User: Here is the target, a bacterial hydroxypyruvate isomerase: MPDTSRYSAHIGYLFNELPLESRIEAARAAGFAAVEHPAPYSVPAKTMAALLRDAGLPYVQFGLRSGNAARGEKGIAIFPDRRDEFRANLAEGLDYAEAIGVRMLHAMAGVLPEAERKPEHRACYLENLRLAAGEAEKRGIRIIVEAMSPAAVPDYFLPTAASAREAIAEAGHPNLGLLLDVFHTVAAGDDPITAIHASREMIAHVHIADHPGRHEPGSGTIDYDAVRSALAEIGYTGFIGCEYVPAGATADGLGWMPQRP

And here is the starting nanobody: QVQLVETGGGLVQAGGSLRLSCATSGFTPMIEVRGWYRQAPGKERELVASIDNFDEAEYADSVKGRFTISRDNAKNTISLEMNSLKPDDTAVYYCNIRLLGPDRSENWGQGTQVTVSS

Co-folded model of the target and the binder:
């Protein structure tokens, strides 16, 4: 089968020109094997389940509610005074995931300038990760974490793939996994091939975009043939999430995909 | 450069409604967050409502249940539907976008006056 059988459309970015509910069929029509959207909550779960069933596509992952984006928040898991909010967000995310058949949830860490960080922020984060991983495991759902490069998200608590691997290892819960984002890895100045091999025991999902620009694969300098080979070498068989800013209309920029319908 | 133009402000009686609209023009890289802010005389500018590129909305406590933010991707517009208006809602309302990127640039409209009479 062509490699397109593993590509997931991140419909928060792809097909963003369409209403959210229309993006799933657009992804199917374009030849994607799955969809993902980090924040599906504006659509009732029964409606989302029906859209997925009608398109015949799985939904790969979404995020726990992650705070107020207008205030620059990207996750609340590091903040001790927001533990009750984190628990409520976890419960809501797990219920929604179960209703639509999603098996991975992303728990964003948080944004905090390094000068304001104290040991209790990391301690709180690890405690929340263990809680989330344990609760999700009861429902057959995995918790994933992603590093976000400083250029894209200043002061994110996990700026590199190594920092995310360290947090997962320190939390020590087997139901935690890594979302390896190739764009953020390169944007942080790291070699994505090295990062893939270092992540072999933890990798649960992959996101791709090109660098510079965060556009379609092939629009920048990342060697995606080498990336795909490295993923194969570590035995990765999961989806590859396409999280990039289309340079034009989404459908016009899909020539990078090996086979399209 | 991105340009933001607000419309829909004006004078309205308490309990009334207004709909603000903000049109974006020019080359626009991907937008991370869209928002409406307001500034009353003698007060700091405050966030009223925001919507991200995943259609998740957030509201100030003072407007929850009365205001609704939305966007129209086809028209490149951001709207704020304001119901059950109170005199305390009197302010200049500003449209704002935050772009993706290392600088996290913000762009502001010129503002539109909303006056709610008692």
């Amino acid at each position: 089968m062509p490699d397109t059988s593993r590509y997931s459309a991140h419909i928060g970015y792809l097909f963003n020109e369409l209403p959210l509910e229309s993006r799933i069929e657009a992804a199917r029509a374009a030849g994607f094997a799955a969809v993902e959207h980090p924040a599906p909550y504006s659509v009732p779960a029964k409606t989302m389940a029906a859209l997925l069933r009608d398109a015949g596509l799985p939904y790969v992952q979404f995020g726990l509610r992650s705070g107020n984006a207008a205030r620059g928040e990207k996750g609340i898991a590091i903040f001790p005074d927001r533990r009750d909010e984190f628990r409520a967000n976890l419960a809501e995310g797990l219920d929604y995931a179960e209703a639509i058949g999603v098996r991975m949830l992303h728990a964003m860490a948080g944004v905090l300038p390094e000068a304001e960080r104290k040991p209790e922020h990391r301690a709180c984060y690890l405690e929340n990760l263990r809680l989330a991983a344990g609760e999700a495991e009861k429902r057959g759902i995995r918790i994933i974490v992603e590093a976000m490069s400083p250029a894209a998200v200043p002061d994110y608590f996990l700026p590199t793939a190594a920092s995310a691997r360290e947090a997962i290892a320190e939390a020590g819960h087997p139901n935690l996994g890594l979302l390896l984002d190739v764009f953020h890895t390169v944007a942080a100045g790291d070699d994505p091939i090295t990062a893939i091999h270092a992540s072999r025991e933890m990798i649960a999902h992959v996101h791709i975009a090109d660098h510079p620009g965060r556009h379609e694969p092939g629009s920048g300098t990342i060697d995606y043939d080498a990336v795909r080979s490295a993923l194969a070498e570590i035995g990765y068989t999961g989806f590859i999430g396409c999280e990039y800013v289309p340079a034009g209309a989404t459908a016009d920029g899909l020539g990078w995909m090996p086979q399209r319908p | 450069q991105v340009q933001l133009v607000e419309t829909g402000g004006g004078l309205v009686q308490a309990g009334g409604s207004l709909r603000l609209s903000c049109a974006t023009s020019g080359f626009t890289p991907m937008i991370e967050v869209r928002g409406w802010y307001r500034q009353a005389p003698g007060k700091e500018r405050e966030l009223v409502a925001s919507i991200d590129n995943f259609d998740e909305a957030e509201y100030a406590d003072s407007v929850k249940g009365r205001f609704t933010i939305s966007r129209d991707n086809a028209k490149n517009t951001i709207s704020l539907e304001m119901n059950s208006l109170k005199p305390d809602d009197t302010a200049v309302y500003y449209c704002n976008i935050r772009l993706l990127g290392p600088d996290r640039s913000e762009n502001w409209g010129q503002g539109t006056q909303v006056t709610v009479s008692s």

Which site are we looking at?

Reply: It consists mostly of target loops, around Tyr13, His37, Ala69, Ala152 and Arg214, plus His10 on a strand and Arg23 on a helix. Numbering is sequential along each chain, with no antibody scheme. All structures are computed, and each effect comes from comparing predicted interfaces rather than from measurement. The starting nanobody, our first incumbent, has no reliable placement on the target.

User: What does V33R+F54E+R98L+P102E do, spread over all three CDRs?

Reply: The predicted effect is negative. Neither this mutant nor the start docks convincingly, so there are no contacts to explain the difference. The start remains the incumbent.

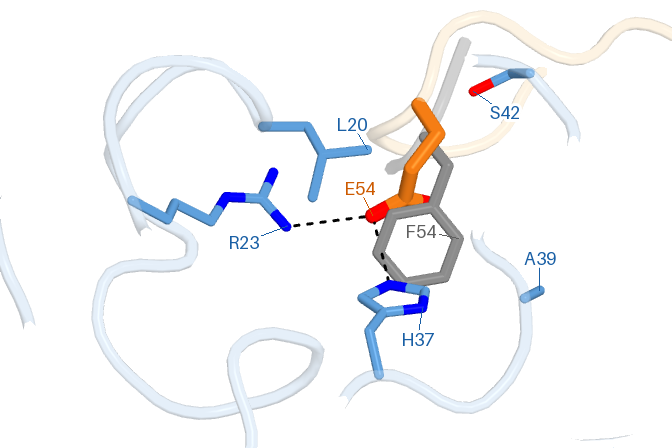
F54E near target Arg23, His37 and Ala39, with the old binder overlaid on the new pose, the old side chain gray, the new orange and target residues blue. Each close-up shows one of several predicted models, with close polar atoms joined by dashes; some don't hold up in repeat predictions, and the text doesn't count them.

User: What about M30E+D52S, in CDR1 and CDR2?

Reply: The modelled interaction gets much stronger, and a defined pose appears. Binder Glu30 forms a salt bridge with target Arg214, while binder Ser52 grazes target Ala69. Pairing opposite charges probably helps, as may removing an acid from beside a nonpolar alanine, but the mutations come together and share the credit. This mutant becomes the incumbent.

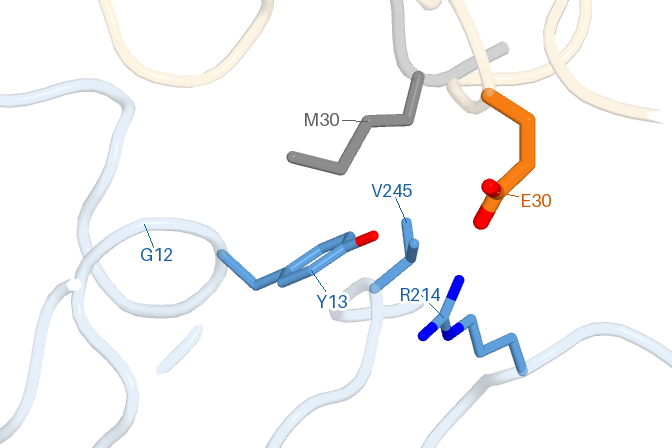
M30E with target Tyr13, Arg214 and Val245.

User: How does P29S+S50E fare in those same loops?

Reply: It is computed to be unfavorable. Binder Pro29 rests against target Val245, whereas serine makes no lasting contact. Binder Glu50 presses more closely on target Ala70 than serine does, but binder Val33 loses target Ala69. A longer, charged side chain may be awkward among these alanines. Both mutations are dropped.

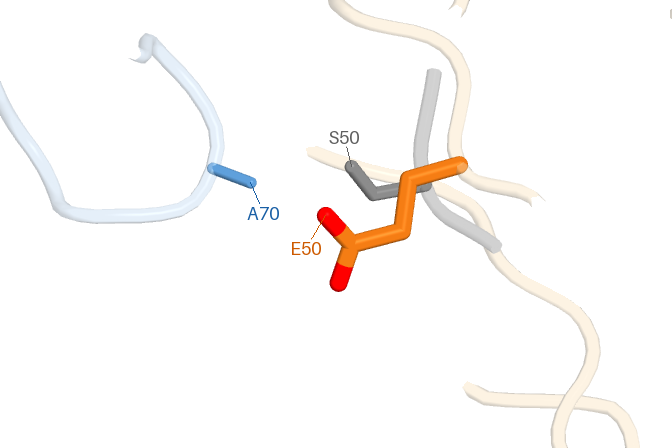
S50E beside target Ala70.

User: And F54Y+L100G, in CDR2 and CDR3?

Reply: The predicted effect is negative, so the incumbent stands. Binder Phe54 nestles among target His10, Gly12, Tyr13, His37 and Pro38. Tyrosine gains target Ala39 but loses His10 and Tyr13, perhaps because its hydroxyl displaces the ring. Binder Gly100 also gives up leucine's light contacts with target Lys74, Ala152 and Arg214.

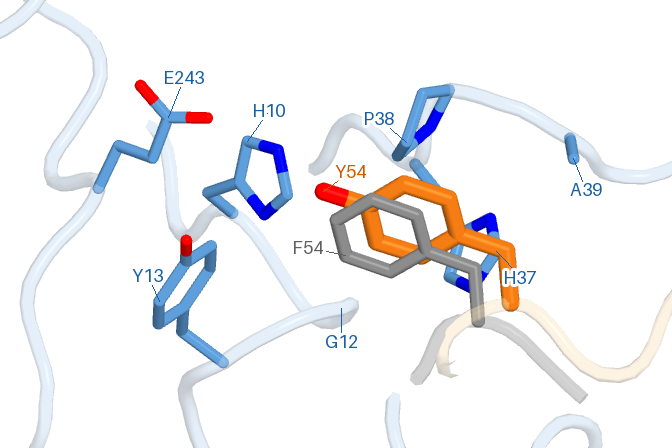
F54Y among target His10, Gly12, Tyr13, His37, Pro38 and Ala39.

User: What happens with P29V+V33I+R98N+L100K, in CDR1 and CDR3?

Reply: The modelled interaction gets far weaker, with no dependable pose left. In the incumbent, binder Val33 lies against target Ala69 and Ala70, and binder Arg98 hydrogen-bonds to their backbone. Isoleucine adds bulk and asparagine shortens the reach, so both could disturb that patch, though the other mutations may contribute. None is kept.

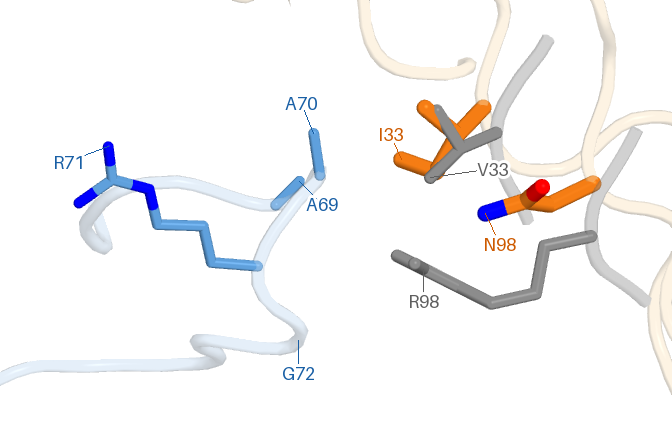
V33I and R98N by target Ala69, Ala70 and Arg71.

User: Take V33F+F54Y+R98N+R104T, covering all three CDRs.

Reply: This is computed to be strongly unfavorable and is discarded. The nanobody no longer settles in place. The mutations alter the binder's contacts with target Ala69 and Ala70, its Phe54 ring, and the packing of its Arg104 on target Pro154. No single cause can be picked out.

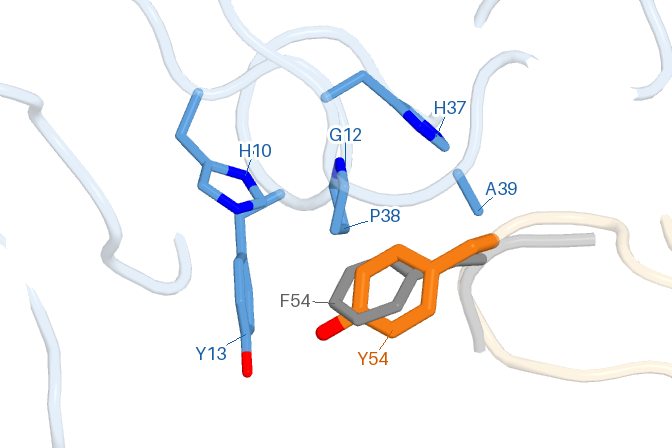
F54Y overlaid on the earlier design's pose, with target His10, Tyr13, His37 and Pro38.

User: What comes of E30R+G101M, in CDR1 and CDR3?

Reply: The predicted effect is about neutral, and the incumbent stays. Binder Arg30 forfeits the bridge to target Arg214, but hydrogen-bonds to target His215 and the Gly213 backbone and touches Val245. Binder Met101 trades glycine's backbone hydrogen bond with target Ala152 for packing on Ala152 and Phe183. Binder Asn73 gains a hydrogen bond to target Asn16. These gains plausibly offset the losses.

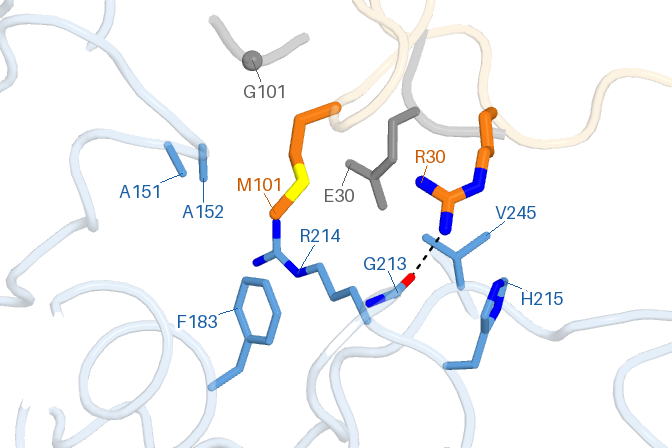
E30R and G101M with target Ala152, Phe183, Gly213, Arg214 and His215.

User: And E30M+P102V, again in CDR1 and CDR3?

Reply: The modelled interaction gets weaker, and neither is kept. Binder Met30 lies against target Tyr13, Asn16 and Val245 but cannot form a salt bridge. Binder Val102 only brushes target Ala151 and Ala152, where proline sits firmly on Ala151, and binder Arg98 loses its bond to target Ala69. A pose survives with methionine restored, which suggests that D52S helps establish it.

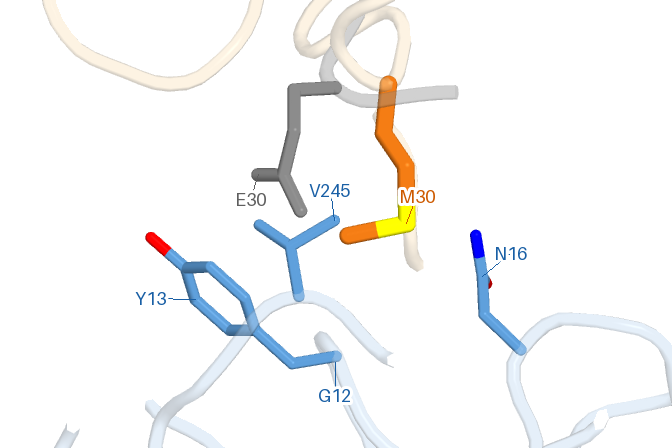
E30M near target Tyr13, Asn16 and Val245, with the old binder overlaid on the new pose.

User: What is the effect of P29D+D55E, in CDR1 and CDR2?

Reply: The predicted effect is positive, making this the incumbent. Binder Asp55 only skims target Arg23, while glutamate, one methylene longer, forms a salt bridge with it and a hydrogen bond to target His37. That reach probably outweighs two losses: binder Asp29 lacks proline's contact with target Val245, and binder Phe54 comes off His37.

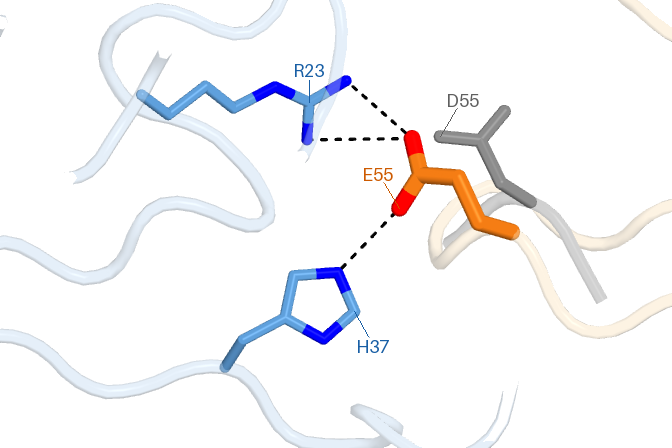
D55E with target Arg23 and His37.

User: How about N53Q+E55Y+R98E+G101R, in CDR2 and CDR3?

Reply: It is computed to be highly unfavorable, with no trustworthy placement. Binder Tyr55 cannot form a salt bridge with target Arg23, and binder Glu98 cannot donate arginine's hydrogen bonds to target backbone. Binder positions 53 and 101, lightly touching the target in the incumbent, also grow. Any of these could matter, and all are dropped.

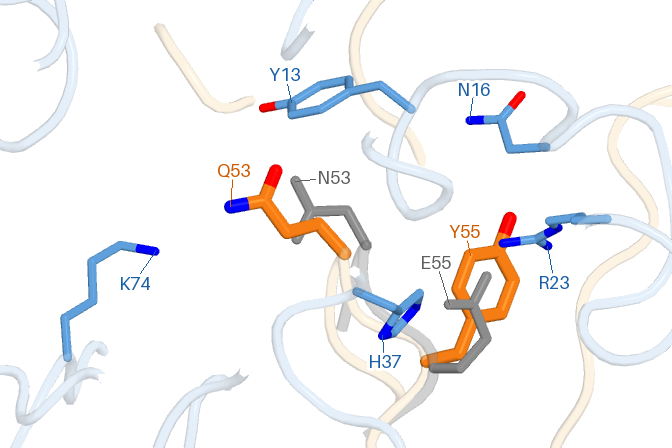
E55Y and N53Q overlaid on the earlier design's pose, with target Tyr13, Arg23 and His37.

User: What does E30Y+L100I do in CDR1 and CDR3?

Reply: The modelled interaction gets weaker, leaving the incumbent in place. By now binder Glu30 both touches and hydrogen-bonds to target Tyr13. Tyrosine packs against target Tyr13 and Val245 but loses that bond. Binder Ile100 grazes target Tyr13 instead of Ala152 and Arg214. A hydrogen bond gained between binder Asn73 and target Asn16 apparently does not compensate.

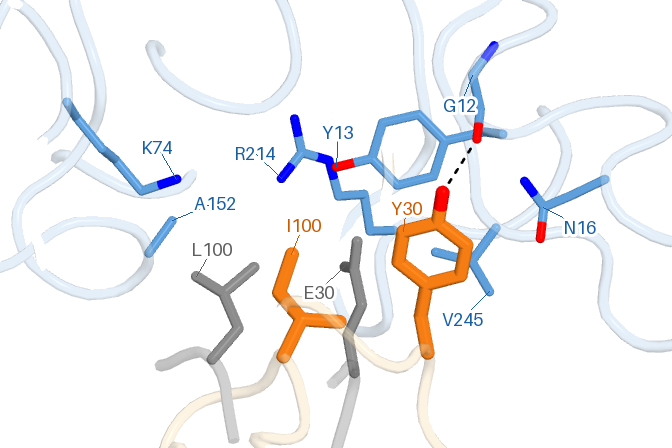
E30Y and L100I with target Tyr13, Ala152, Arg214 and Val245.

User: And E55D+P102E, in CDR2 and CDR3?

Reply: The predicted effect is negative, so both are discarded. Binder Asp55 loses the bonds to target Arg23 and His37, supporting the idea that length matters as well as charge. Other losses complicate that reading: binder Glu102 makes no stable contact, binder Arg104 leaves target Pro154, and binder Glu30 switches from target Tyr13 to Asn16.

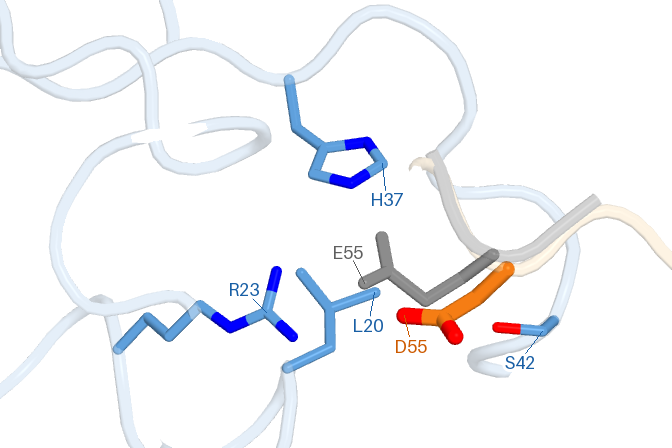
E55D near target Leu20, Arg23, His37 and Ser42.

User: What about E30Y+E32Y+E58L+R98F, across the three CDRs?

Reply: The modelled interaction gets much weaker, and the pose becomes uncertain. Hydrophobic or aromatic side chains replace charged ones throughout, removing binder Glu32's salt bridge to target Lys74 along with the hydrogen-bonding groups of binder Glu30 and Arg98. Losing so much polar pairing is a likely cause. The incumbent holds.

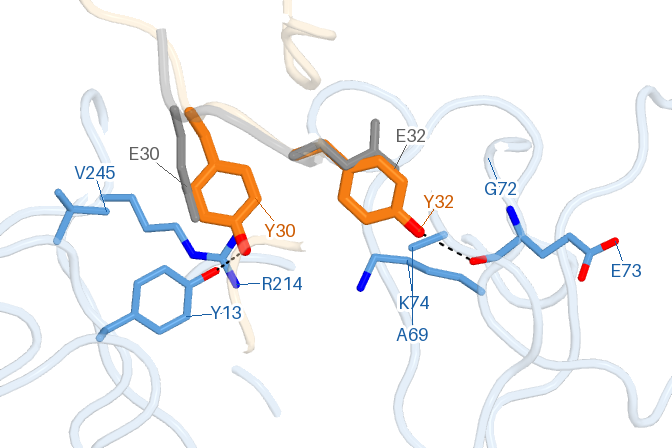
E30Y and E32Y with target Tyr13, Lys74 and Arg214.

User: How does E32D+E58D+R98L+L100A fare, also across the three CDRs?

Reply: It is computed to be favorable and becomes the incumbent. Binder Glu58 only brushes target Gly67 and Asn68, but the shorter Asp58 packs against and hydrogen-bonds to Asn68 and forms a salt bridge with target Arg71. Binder Asp32 keeps the bridge to target Lys74, binder Glu30 regains target Arg214, and framework Leu47 of the binder meets target Arg71. The binder's own Arg71 also no longer sits near target Arg23, a like charge.

These gains seem to outweigh binder Glu55's lost bond to target His37 and binder Val33's lost contact with target Ala69. Binder Ala100 just skims target Ala152, and binder Leu98 has no steady contact, so arginine's backbone bonds are dispensable here.

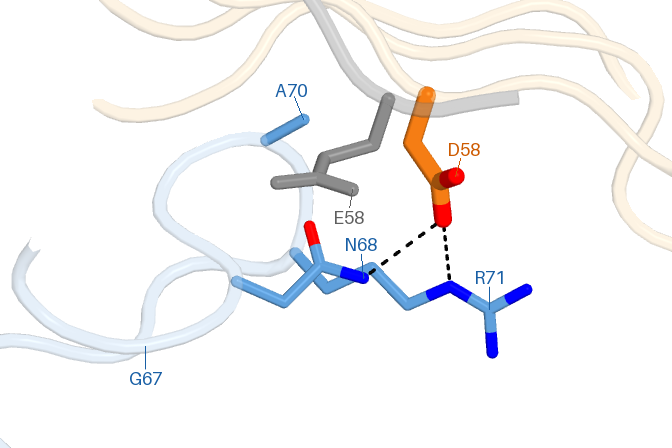
E58D with target Gly67, Asn68 and Arg71.

User: What happens with S52V+A100F, in CDR2 and CDR3?

Reply: The predicted effect is strongly negative, and the nanobody has no clear placement. Binder Ser52 fits against target Ala69, and binder Ala100 lies near target Ala152. Both replacements are bulkier, so crowding is plausible, though leucine is tolerated at 100 in earlier incumbents. Neither is kept.

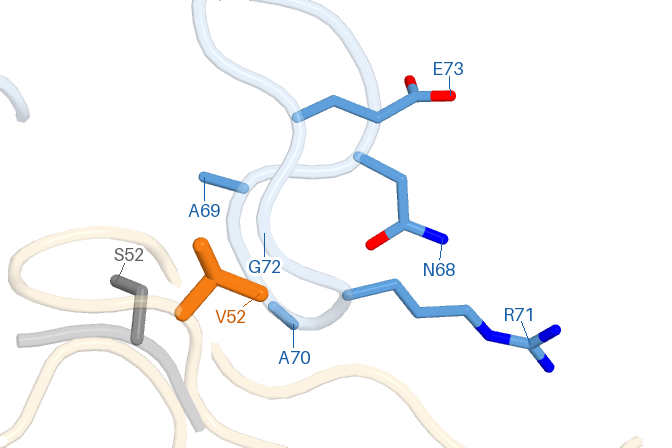
S52V overlaid on the earlier design's pose, with target Asn68, Ala69 and Ala70.

User: And E55W+D58Y+G101Y+R104W, in CDR2 and CDR3?

Reply: The modelled interaction gets far weaker, so the incumbent stays. The pose shifts, and each new ring finds a target surface: binder Trp55 on Gly12 and His37, Tyr58 on Asn68, Tyr101 on Ala151, and Trp104 on Pro154. However, the salt bridges to target Arg23 and Arg71 vanish, as do binder Ser50's hydrogen bond to target Ala70 and binder Ser52's contact with target Ala69. Aromatic packing seems a poor substitute for these interactions.

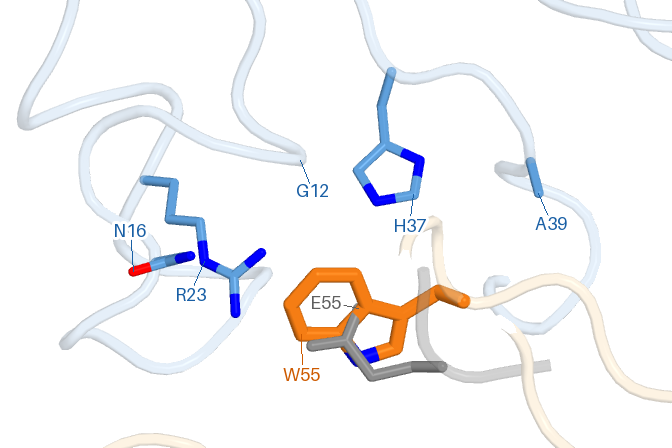
E55W with target Gly12, Arg23 and His37.

User: What does S50W+S52M do in CDR2?

Reply: It is computed to be very unfavorable, with no credible pose, and is dropped. Both binder serines lie directly against the target's Ala69 and Ala70 loop, with Ser50 hydrogen-bonding to its backbone. Tryptophan and methionine probably need more room than that close approach allows.

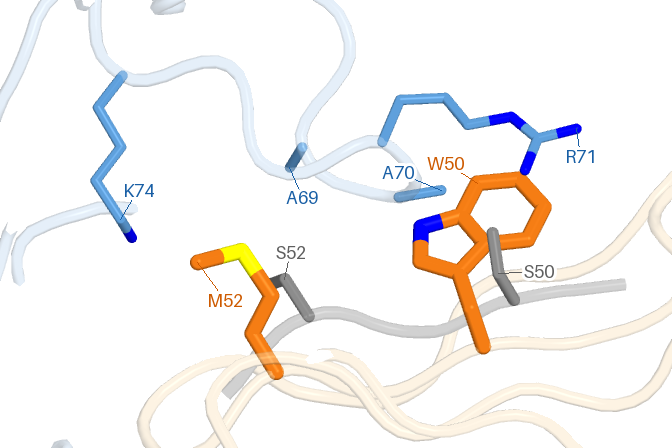
S50W and S52M with target Ala69, Ala70 and Arg71.

User: Which design comes out best overall?

Reply: The incumbent carrying P29D+M30E+E32D+D52S+D55E+E58D+R98L+L100A has a confidently predicted interface and a far stronger modelled interaction than the start. Its sequence is: QVQLVETGGGLVQAGGSLRLSCATSGFTDEIDVRGWYRQAPGKERELVASISNFEEADYADSVKGRFTISRDNAKNTISLEMNSLKPDDTAVYYCNILLAGPDRSENWGQGTQVTVSS

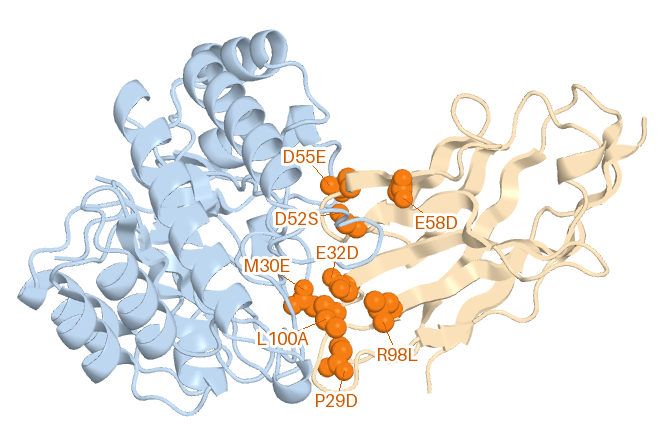
The final complex, with the target pale blue, the binder pale orange and side chains that differ from the start as orange spheres.

User: What does this target want from a binder?

Reply: The predictions favor acidic side chains of suitable length facing its basic residues. Binder Glu30 pairs with target Arg214 and hydrogen-bonds to Tyr13, Asp32 pairs with target Lys74, the longer Glu55 with target Arg23, and the shorter Asp58 with target Arg71. There is some latitude: position 32 forms its bridge with either acid, and arginine at 30 breaks even alongside G101M.

They also favor small residues against target Ala69 and Ala70, namely binder Ser50, Ser52 and Val33, and phenylalanine at binder position 54 against target His10, Gly12, Tyr13 and Pro38. Supporting contacts come from binder Leu47 on target Arg71, Glu56 on target Ala39 and Ala69, Asn73 on target Asn16, and Arg104 on target Pro154.

Since every mutant combines mutations, these preferences are inferences. The predictions argue against adding bulk beside the alanine loop, shortening Glu55, or exchanging the paired acids for aromatic or hydrophobic side chains.